One arginine stands out at this target's binding site: a positive charge on a strand whose next four residues are aromatic or greasy. The target is a transglutaminase superfamily protein from Sphingomonadaceae, and the binder is a 92-residue minibinder. The structures and binding outcomes described here are all computed; none has been measured.

Target sequence: MVTVRPNLHFAWVCGTPIFLDLSAGRYFLLSGNAAAHFTAFAAGQAMPADIKSLLQLNILVDGPGIPESRQDIPSARSSYIDAAIAPASMTMLARAIALQTVHSFLLARRGLSKTLDVAKAAQTRPGFPYRSSTKIDEAVVASAFFHAQRIFPSANKCLPRSFAIADLLRRTGHRPTIVIGVQLPFAAHCWVQCEDRLVSDPLERVGTFVPILAA

Starting binder: GDENDMFWIDQPDDGKVTITRGDKSKLYVDREKGEIVFYYNGKVYKRFRFDDRDRDDRDRDRDRDRDRDRRFQRAFQDLIDLANRIEERLEQ

Predicted starting complex, target first:
């Protein structure tokens, strides 16, 4: 019995299977016969030779493992960045900058895979009482990070920014989703949404990407 | 086998993409310069110019953007196919 290797996430973009390999911290795509073999495997129609080939590529592994697949994520329908953006208080701005700095450091030291594991654990943990009883609106979080990126454009990498936004949203009583998406010609982008509302990006930025991972 | 169908992708900067197969084949795409360079074994084998970033920033049309993306997708696949032909010829 075979399954997709753990920590391997994938999506089809215009018929091309694109993968994020969290163990390698890199993306790859398949073309030609390999793409056909993987597509057949995903449809439950792979022949033994197709499976052997995918095993040799280390895309499939032996065992009953939990299949890694694209999660269903609500399509973004609106963004706080597309509305009028309120001024951020100095306190909120300082928190945004501090969290971006912390998450930039954590990503550099731990890599994407471990940082995602921590984020997933925080998302699934039963109500942990670290937060104030007073919620801060999602729009206020969006405003803080919008203004922070204007002040410090060089600190504006999408991964640490997205982890920082999600961190502040969790701390203030919300349930964010960090999404990594890909497109062709290849680009990858990372953003944050609460259900179908974008917090990190204008709607038009996200619309050309296919989600490959959600946390 | 199928290892010639697996292409590793790295994006060091916005608009700059490196696509590699094995140890020797590398495509470098720079959308800012409109350039695609194929390297084999560290040497430039072929260079293509493509334009162009849409300069019409003031008039956004969703259908036009999708057509542009679709054209780039086909060009990208054609480039991968060209890289396969070049690599196959060099191995002969």
């Amino acid at each position: 019995m075979v399954t997709v290797r753990p920590n391997l996430h994938f999506a089809w973009v215009c018929g091309t299977p694109i993968f994020l390999d969290l163990s390698a911290g890199r993306y790859f795509l398949l073309s030609g016969n390999a793409a056909a073999h993987f597509t057949a495997f995903a449809a439950g129609q792979a022949m033994p030779a197709d499976i052997k080939s995918l095993l040799q590529l280390n895309i499939l592994v032996d065992g009953p493992g939990i299949p890694e697949s694209r999660q269903d994520i609500p399509s973004a329908r609106s963004s706080y960045i597309d509305a009028a953006i309120a001024p951020a208080s100095m306190t909120m701005l300082a928190r945004a900058i501090a969290l971006q700095t912390v998450h930039s450091f954590l990503l550099a030291r731990r890599g994407l895979s471990k940082t995602l594991d921590v984020a997933k654990a925080a998302q699934t943990r039963p109500g942990f009482p670290y937060r104030s009883s007073t919620k801060i609106d999602e729009a206020v979080v969006a405003s803080a990070f919008f203004h922070a990126q204007r002040i410090f454009p060089s600190a504006n990498k999408c991964l640490p920014r997205s982890f920082a936004i999600a961190d502040l949203l969790r701390r203030t009583g919300h349930r964010p989703t960090i999404v990594i998406g890909v497109q062709l010609p290849f680009a990858a982008h990372c953003w944050v949404q609460c259900e179908d509302r974008l917090v990190s990006d204008p709607l038009e930025r996200v619309g050309t990407f296919v989600p490959i991972l959600a946390a | 086998g199928d290892e010639n169908d697996m292409f590793w992708i790295d994006q060091p900067d916005d608009g700059k993409v490196t696509i590699t197969r094995g140890d020797k084949s590398k495509l470098y795409v720079d959308r800012e310069k409109g350039e695609i360079v194929f390297y084999y074994n560290g040497k430039v084998y072929k260079r293509f110019r493509f334009d162009d970033r849409d300069r019409d920033d003031r008039d956004r049309d969703r259908d036009r953007d999708r057509d542009r993306d679709r054209r780039f997708q086909r060009a990208f696949q054609d480039l991968i196919d060209l890289a396969n032909r070049i690599e196959e010829r060099l191995e002969q």

The arginine is the target's Arg26, followed by Tyr27, Phe28, Leu29 and Leu30. The binder lays its own strand alongside, with backbone hydrogen bonds from Phe7 to Leu29 and from Ile9 to Tyr27, while its Asp10 forms a salt bridge with Arg26. The binder's Asp5 pairs with Ser31 in the next loop, and its long helix reaches the target's Cys14, Leu29 and Pro185.

## Trial 1: F7H + D10M + F76L

In the binder's strand, Phe7 pairs with and packs on Leu29, and Asp10 bridges Arg26. On the helix, Phe76 also packs on Leu29. What happens when all three change?

The trio is predicted to be strongly deleterious, and the best design so far stays as it was. The model settles on no reliable placement, so there are no new contacts to read. Losing a negative charge beside Arg26 and two aromatic rings beside Leu29 may contribute, but the trial cannot separate them.

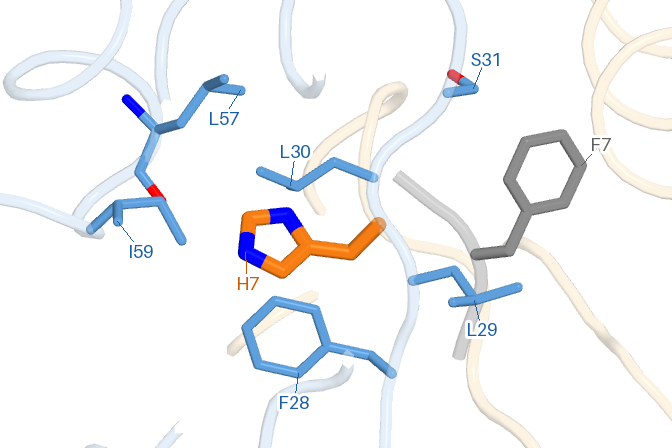
F7H, with the old side chain gray, the new one orange and the target's residues, including Leu29 and Ser31, blue. Each close-up shows one of several predicted models, with close polar atoms joined by dashes; the description keeps to bonds found in a majority of the models.

## Trial 2: D5N + V17F + R60K

Asp5 pairs with Ser31 through its backbone, and its side chain hydrogen-bonds to the backbone of Asn33 and Ala34. Val17 packs on Phe186, and Arg60 grazes Glu204. Does a neutral amide at position 5 matter, alongside a larger residue at 17 and a lysine at 60?

The combination is predicted to be neutral and is not kept. Asn5 holds the backbone pairing and hydrogen-bonds to Ser31 instead of reaching Asn33 and Ala34. Phe17 still packs on Phe186, while Lys60 has no steady contact. The preserved pairing probably helps explain the small effect.

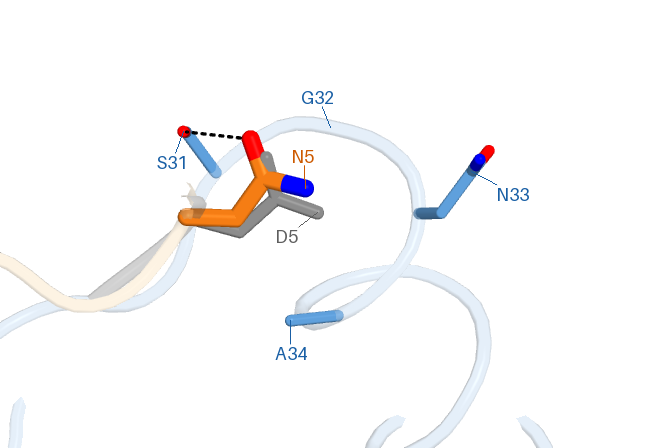
D5N beside the target's Ser31, Gly32, Asn33 and Ala34.

## Trial 3: D5E + R31I + Q73F

Asp5 is tested again, now with a longer acid. Arg31, in a loop, only grazes Pro185, and Gln73, on the helix, packs on Cys14. Do two greasier residues improve the fit?

No clear change is predicted, so the best design so far remains the starting one. Glu5 keeps the pairing and the hydrogen bonds to the backbone of Asn33 and Ala34. Ile31 packs on Pro185, and Phe73 covers Cys14 and Leu184. The added nonpolar contact suits these residues, yet it brings no visible gain.

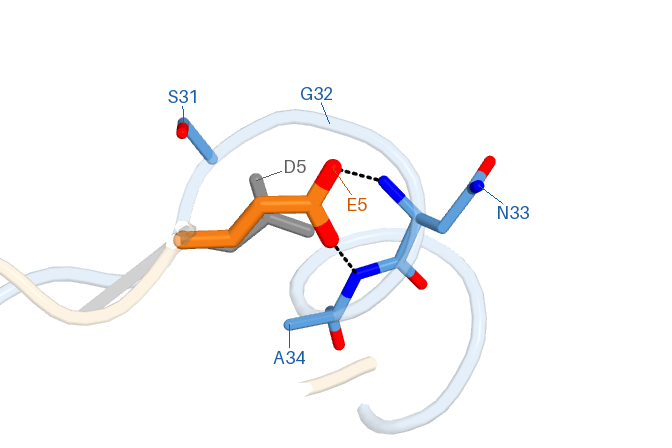
D5E beside the target's Ser31, Gly32, Asn33 and Ala34.

## Trial 4: D5Q + Q73R + Q77F

Asp5 and Gln73 have the roles already described; Gln77, one helical turn beyond Gln73, merely brushes Ser31. What do a neutral side chain, a positive one and an aromatic one do together?

This set is predicted to be beneficial, and all three mutations are carried forward. Gln5 keeps the pairing and the hydrogen bonds to the backbone of Asn33 and Ala34. Arg73 packs on Pro185, and Phe77 on Cys14 and Leu184. Phe77's nonpolar ring is a plausible contributor, though no mutation is isolated.

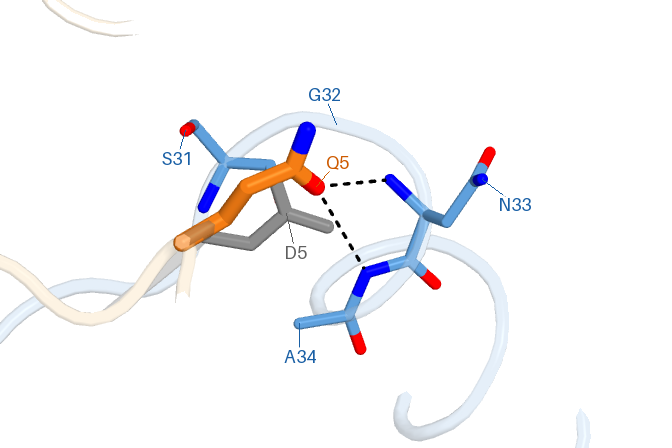
D5Q beside the target's Ser31, Gly32, Asn33 and Ala34.

## Trial 5: W8E + R71I + F76L

Trp8 packs on Arg26 and Phe28. Phe76 now packs on Leu184 and Pro185, while Arg71 touches nothing steadily. Can an acid at position 8 repay the loss of a ring by pairing with Arg26?

The modelled interaction gets much weaker, and the set is dropped. Glu8 does form a salt bridge with Arg26, but Asp10 loses its own. Leu76 makes no steady contact, nor does Ile71. One charge pair seems to replace another while aromatic packing disappears.

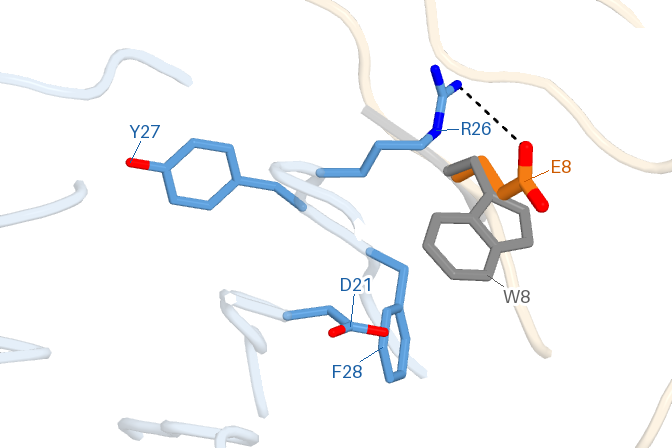
W8E beside the target's Asp21, Arg26, Tyr27 and Phe28.

## Trial 6: D13S + R31M + D56R

Asp13 and Asp56 sit in loops without steady target contacts. Arg31 now packs on Pro185 and hydrogen-bonds to its backbone. Is that hydrogen bond essential?

The outcome is about level with the best design so far, which stays in place. Met31 keeps the packing without the hydrogen bond; Ser13 and Arg56 remain clear of the target. Methionine's nonpolar chain may be enough to cover Pro185.

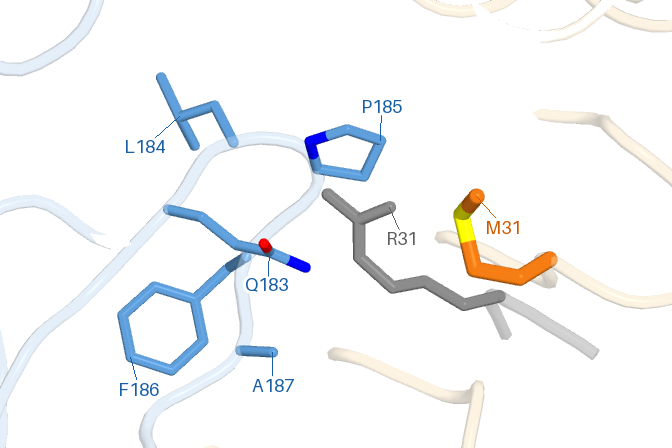
R31M beside the target's Gln183, Leu184, Pro185, Phe186 and Ala187.

## Trial 7: G1S + M6V + R31K

Met6, on the strand, packs on Phe28, Leu30, Leu57 and Ile59. Gly1 touches nothing, and Arg31 holds Pro185. Does a smaller residue at 6 leave too little contact?

Apparently not: the trial is predicted to be neutral, and nothing is carried forward. Val6 loses only Ile59. Lys31 keeps its grip on Pro185 and adds a hydrogen bond to Gln183, while Ser1 stays free. Both substitutions preserve the general character of the side chain, nonpolar at 6 and positive at 31.

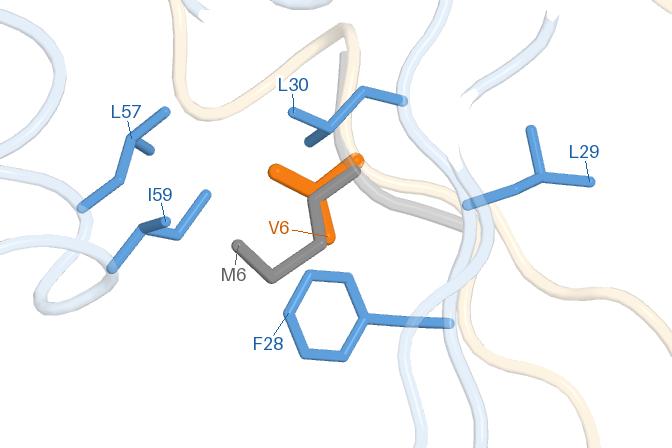
M6V beside the target's Phe28, Leu29, Leu30, Leu57 and Ile59.

## Trial 8: W8S + R73G + F76P

Trp8 packs on Arg26 and Phe28, Arg73 on Pro185, and Phe76 on Leu184 and Pro185. How much depends on the bulk of these three residues?

The set is predicted to destabilize the complex severely, so it is rejected. Ser8 only grazes the strand, Gly73 has no steady contact, and Pro76 keeps Leu184 alone. Asp10 also loses its salt bridge with Arg26. Shrinking three side chains at once plausibly strips away too much contact.

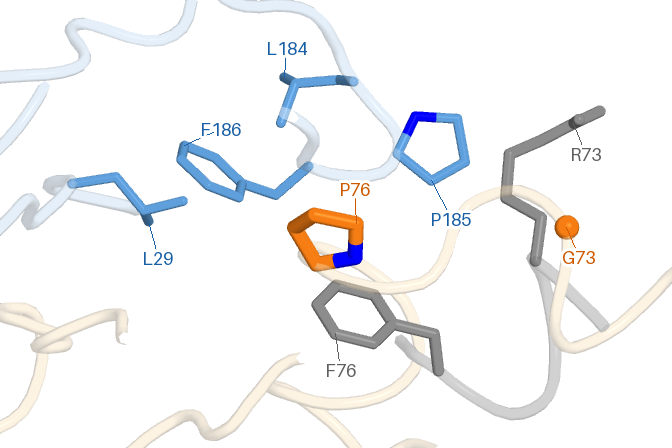
F76P and R73G near the target's Leu184 and Pro185, with the old binder laid onto the new pose.

## Trial 9: F7Y + I9M + F76Y

Phe7 and Ile9 each pair with the target's strand, at Leu29 and Tyr27, and Ile9 also packs as far as Phe186. Phe76 packs on Leu184 and Pro185. Can two added hydroxyls and a flexible methionine be absorbed?

They are predicted to be neutral together, and the best design so far is unchanged. Tyr7 and Met9 keep their predecessors' contacts; Tyr76 keeps Pro185 but not Leu184. Retaining the aromatic rings and nonpolar bulk likely limits the effect.

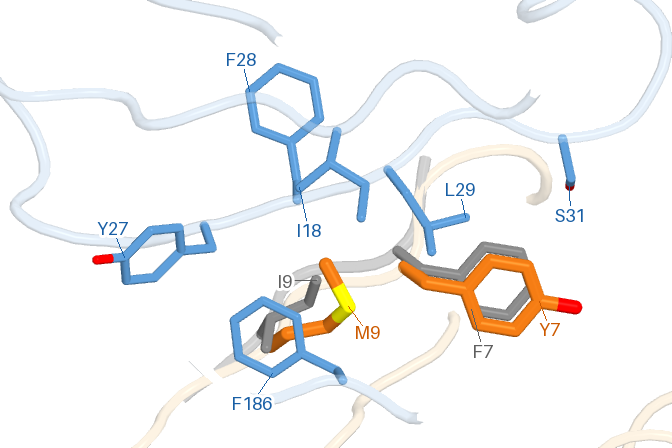
I9M and F7Y beside the target's Tyr27, Phe28, Leu29, Ser31 and Phe186.

## Trial 10: W8E + R31K + F76L

Two mutations from trial 5 return, W8E and F76L, now joined by a lysine in place of the Arg31 that holds Pro185. Does the different partner change the answer?

The complex is again predicted to be far weaker, and the set is dropped. Glu8 merely grazes Arg26, Asp10 loses its salt bridge, and Leu76 finds no steady contact. Lys31 still packs on Pro185 and hydrogen-bonds to the backbone there and at Phe186. The losses at the strand and helix fit the decline better than anything at 31.

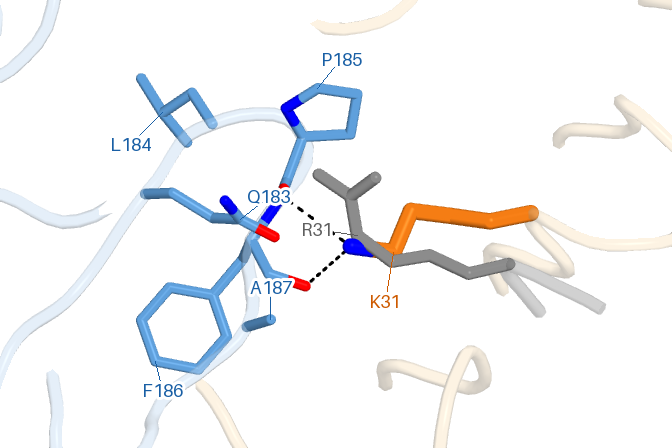
R31K beside the target's Gln183, Leu184, Pro185, Phe186 and Ala187.

## Trial 11: E3N + R31Q + F77K

Glu3, near the binder's start, packs on and hydrogen-bonds with Asn33. Arg31 holds Pro185, and Phe77 covers Cys14 and Leu184. Are these contacts replaceable by other polar groups?

The mutations are predicted to be deleterious and are not kept. Asn3 just brushes Leu57, Gln31 grazes Pro185 and Phe186, and Lys77 has no steady contact. A charged lysine is a poor substitute for a ring beside Leu184, though the other changes may share the cost.

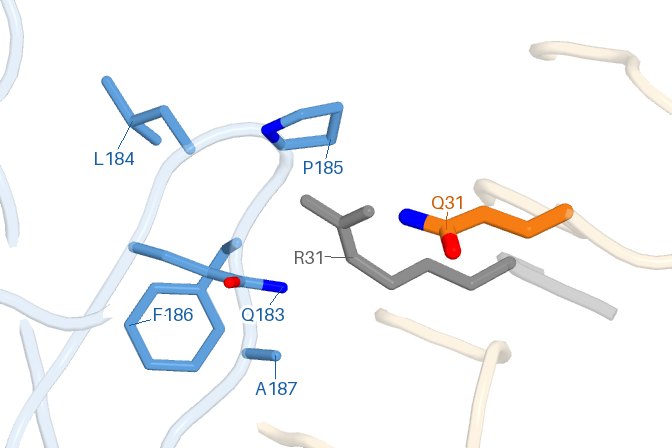
R31Q beside the target's Gln183, Leu184, Pro185, Phe186 and Ala187.

## Trial 12: E3R + V29A + R31S

Glu3 again gives up its contact with Asn33, this time to an arginine. Val29, on a strand, lightly touches Pro185, which Arg31 holds more firmly. What follows from trimming both?

The modelled interaction gets weaker, and the best design so far stands. Arg3 packs on Leu57, but neither Ala29 nor Ser31 has a steady contact. Two smaller side chains probably leave Pro185 less covered; the change at 3 may also matter.

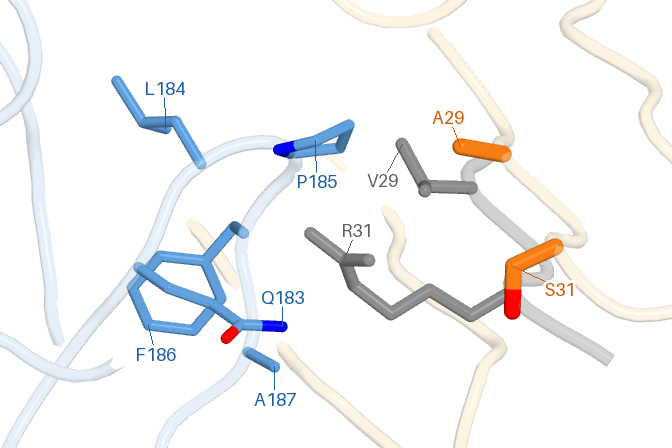
R31S and V29A beside the target's Gln183, Leu184, Pro185, Phe186 and Ala187.

## Trial 13: E3Q + R31K + F76I

Glu3 contacts Asn33, Arg31 holds Pro185, and Phe76 packs on Leu184 and Pro185. Can a neutral amide, a lysine and a branched aliphatic residue stand in?

Together they are predicted to be deleterious, so none is kept. Gln3 only skims Leu57, and Ile76 loses steady contact, although Lys31 still holds Pro185. Since R31K also sits in the neutral trial 7, suspicion falls on positions 3 and 76, without separating them.

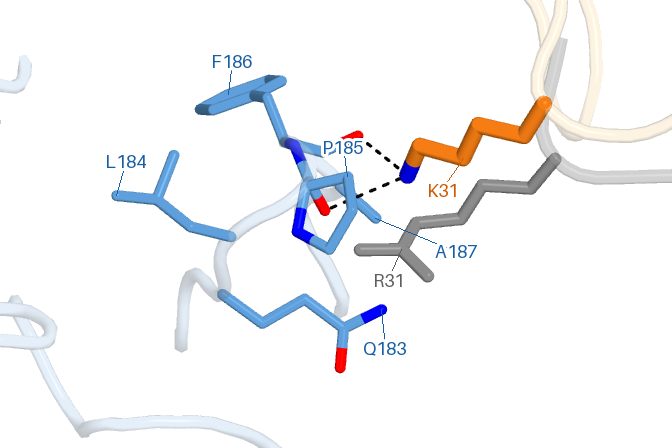
R31K beside the target's Gln183, Leu184, Pro185, Phe186 and Ala187.

## Trial 14: D2L + R21Q + D69M

Asp2 hydrogen-bonds with Ser53. Arg21, on a strand, and Asp69, on the helix, have no steady contacts. Is it worth trading three charges for two nonpolar residues and an amide?

The trade is predicted to stabilize the complex, and all three mutations join the best design so far. Leu2 lightly touches Asn33, Ala34, His37, Ser53 and Leu57; Met69 brushes Pro185; Gln21 remains free. Nonpolar side chains suit Ala34, Leu57 and Pro185, but such light contacts only partly explain the gain.

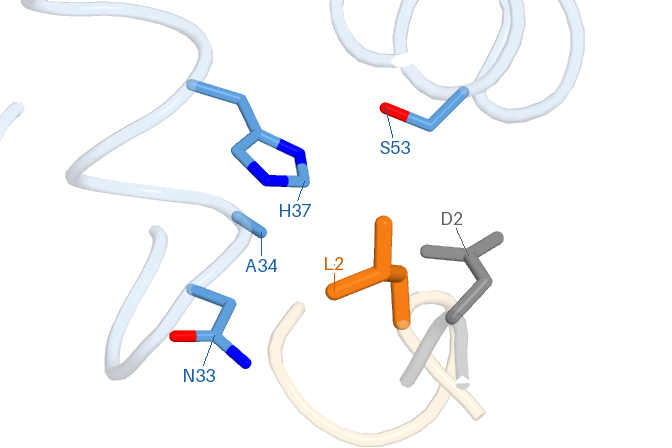
D2L beside the target's Asn33, Ala34, His37 and Ser53, with the old binder laid onto the new pose.

## Trial 15: G22A + D56R + R62P

Gly22 and Asp56 lie in loops away from the target. Arg62, on the helix, grazes Glu204. Can changes this peripheral matter?

They are predicted to be deleterious, and the best design so far is retained. None of the new residues has a steady contact. Arg62's light touch, between opposite charges, is the only one lost, and the contacts do not adequately explain the decline.

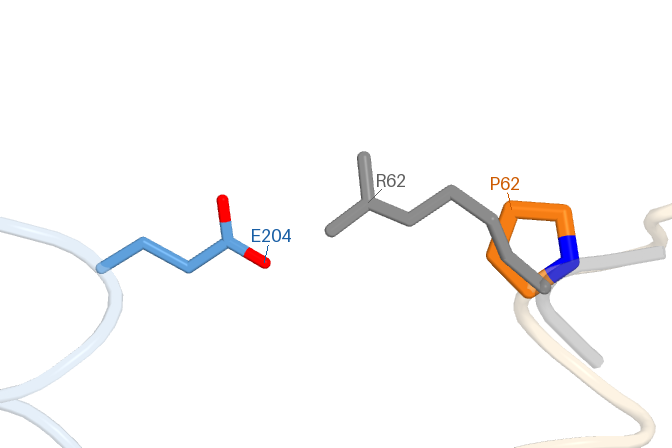
R62P beside the target's Glu204.

## Trial 16: Q5L + W8Y + R62H

Gln5 pairs with Ser31, and its side chain reaches the backbone of Asn33 and Ala34. Trp8 packs on Arg26 and Phe28, and Arg62 grazes Glu204. Which matters more at position 5, the side chain or the backbone?

The trial is predicted to be neutral, and nothing is carried forward. Leu5 keeps the backbone pairing and packs on Ala34, Tyr8 retains both of tryptophan's contacts, and His62 has none. Position 8 stays aromatic, which may be why the swap is tolerated. Losing Arg62's touch here costs little, so that loss alone is a weak explanation for trial 15.

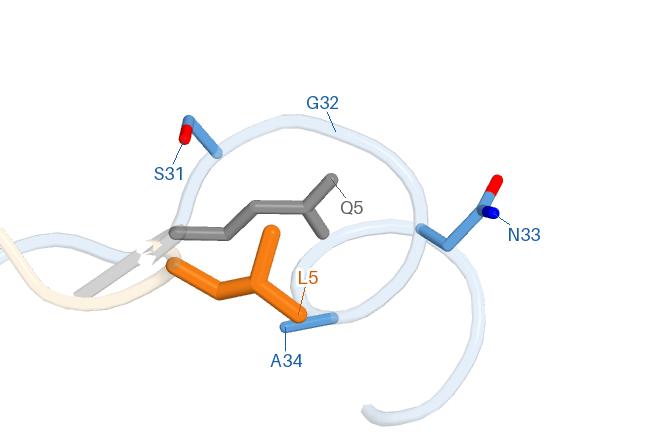
Q5L beside the target's Ser31, Gly32, Asn33 and Ala34.

## Trial 17: M6V + W8E + R31K

Met6 packs on Phe28, Leu30 and Leu57, Trp8 on Arg26 and Phe28, and Arg31 hydrogen-bonds to the backbone of Pro185. W8E has twice appeared alongside F76L. What happens when Phe76 stays?

This time the prediction is neutral, and the best design so far remains. Val6 keeps all three contacts, Glu8 forms a salt bridge with Arg26, and Lys31 holds Pro185 and Gln183. Opposite charges may compensate for the missing ring. W8E is therefore not always costly, though the rest of the design has also changed since the earlier trials.

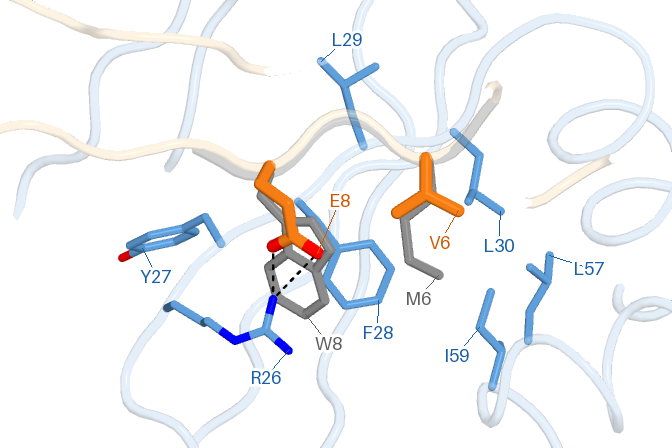
M6V and W8E beside the target's Arg26, Phe28, Leu30 and Leu57.

## Trial 18: F7W + D10E + F76Y

Phe7 pairs with Leu29 and packs on it and Ser31. Asp10 bridges Arg26, and Phe76 packs on Leu29, Leu184 and Pro185. Do three seemingly conservative swaps preserve the interface?

They are predicted to be deleterious and are dropped. Trp7 keeps its pairing and gains a hydrogen bond with Ser31, and Tyr76 loses only Leu29. Glu10, however, makes no steady contact. The lost salt bridge is a likely reason: the same charge on a longer side chain does not replace it here.

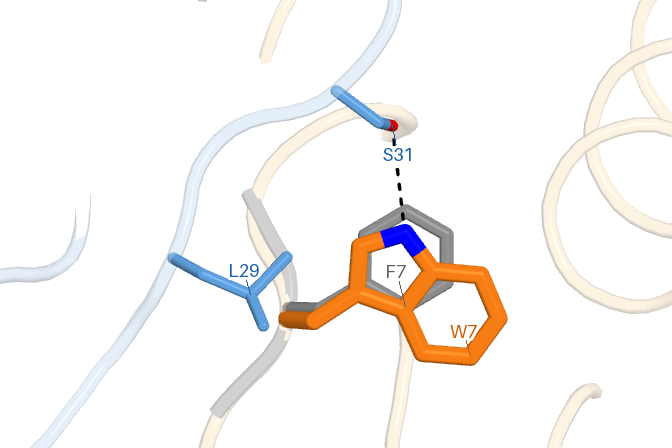
F7W beside the target's Leu29 and Ser31.

## What this target wants

The overall best is the design from trial 14, which combines D5Q + Q73R + Q77F with D2L + R21Q + D69M. Its modelled interaction is far stronger than the starting design's.

Final binder: GLENQMFWIDQPDDGKVTITQGDKSKLYVDREKGEIVFYYNGKVYKRFRFDDRDRDDRDRDRDRDRDRMRRFRRAFFDLIDLANRIEERLEQ

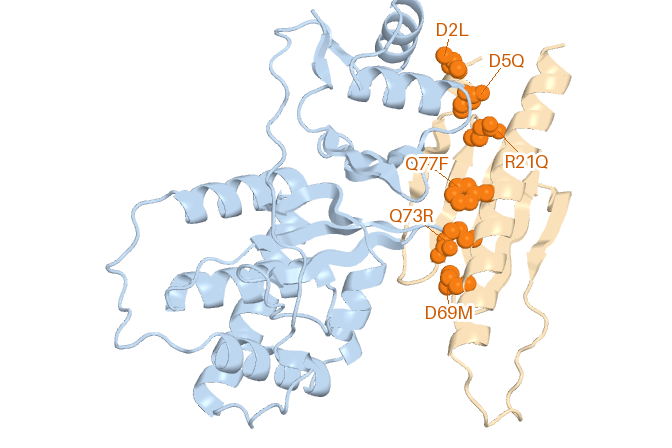
The whole final complex, with the target pale blue, the binder pale orange and the side chains that differ from the start shown as orange spheres.

The predictions favor a strand that pairs with Tyr27, Leu29 and Ser31 of the target. Binder position 5 tolerates several side chains while that pairing persists. Positions 6 and 9 accept other nonpolar residues. Position 7 accepts tyrosine, whereas histidine and tryptophan appear only in losing combinations.

Near Arg26, keep Asp10: whenever a readable model loses its salt bridge, the prediction worsens, always with other changes present. Position 8 accepts tyrosine and, in one setting, glutamate; serine appears only in a severe loss.

On the helix, aromatic residues at 76 and 77 suit Leu184 and Pro185, with Cys14 also beside 77. Avoid leucine, isoleucine or proline at 76, though none is tested alone; tyrosine there gives mixed results. Arginine at 73 belongs to a winning set, but phenylalanine is neutral. At 31, lysine, methionine and isoleucine can all cover Pro185.

Near the binder's start, leucine at 2 is favored as part of a set. Every replacement of Glu3 accompanies a loss, so keeping it is prudent, but its own contribution remains unproven.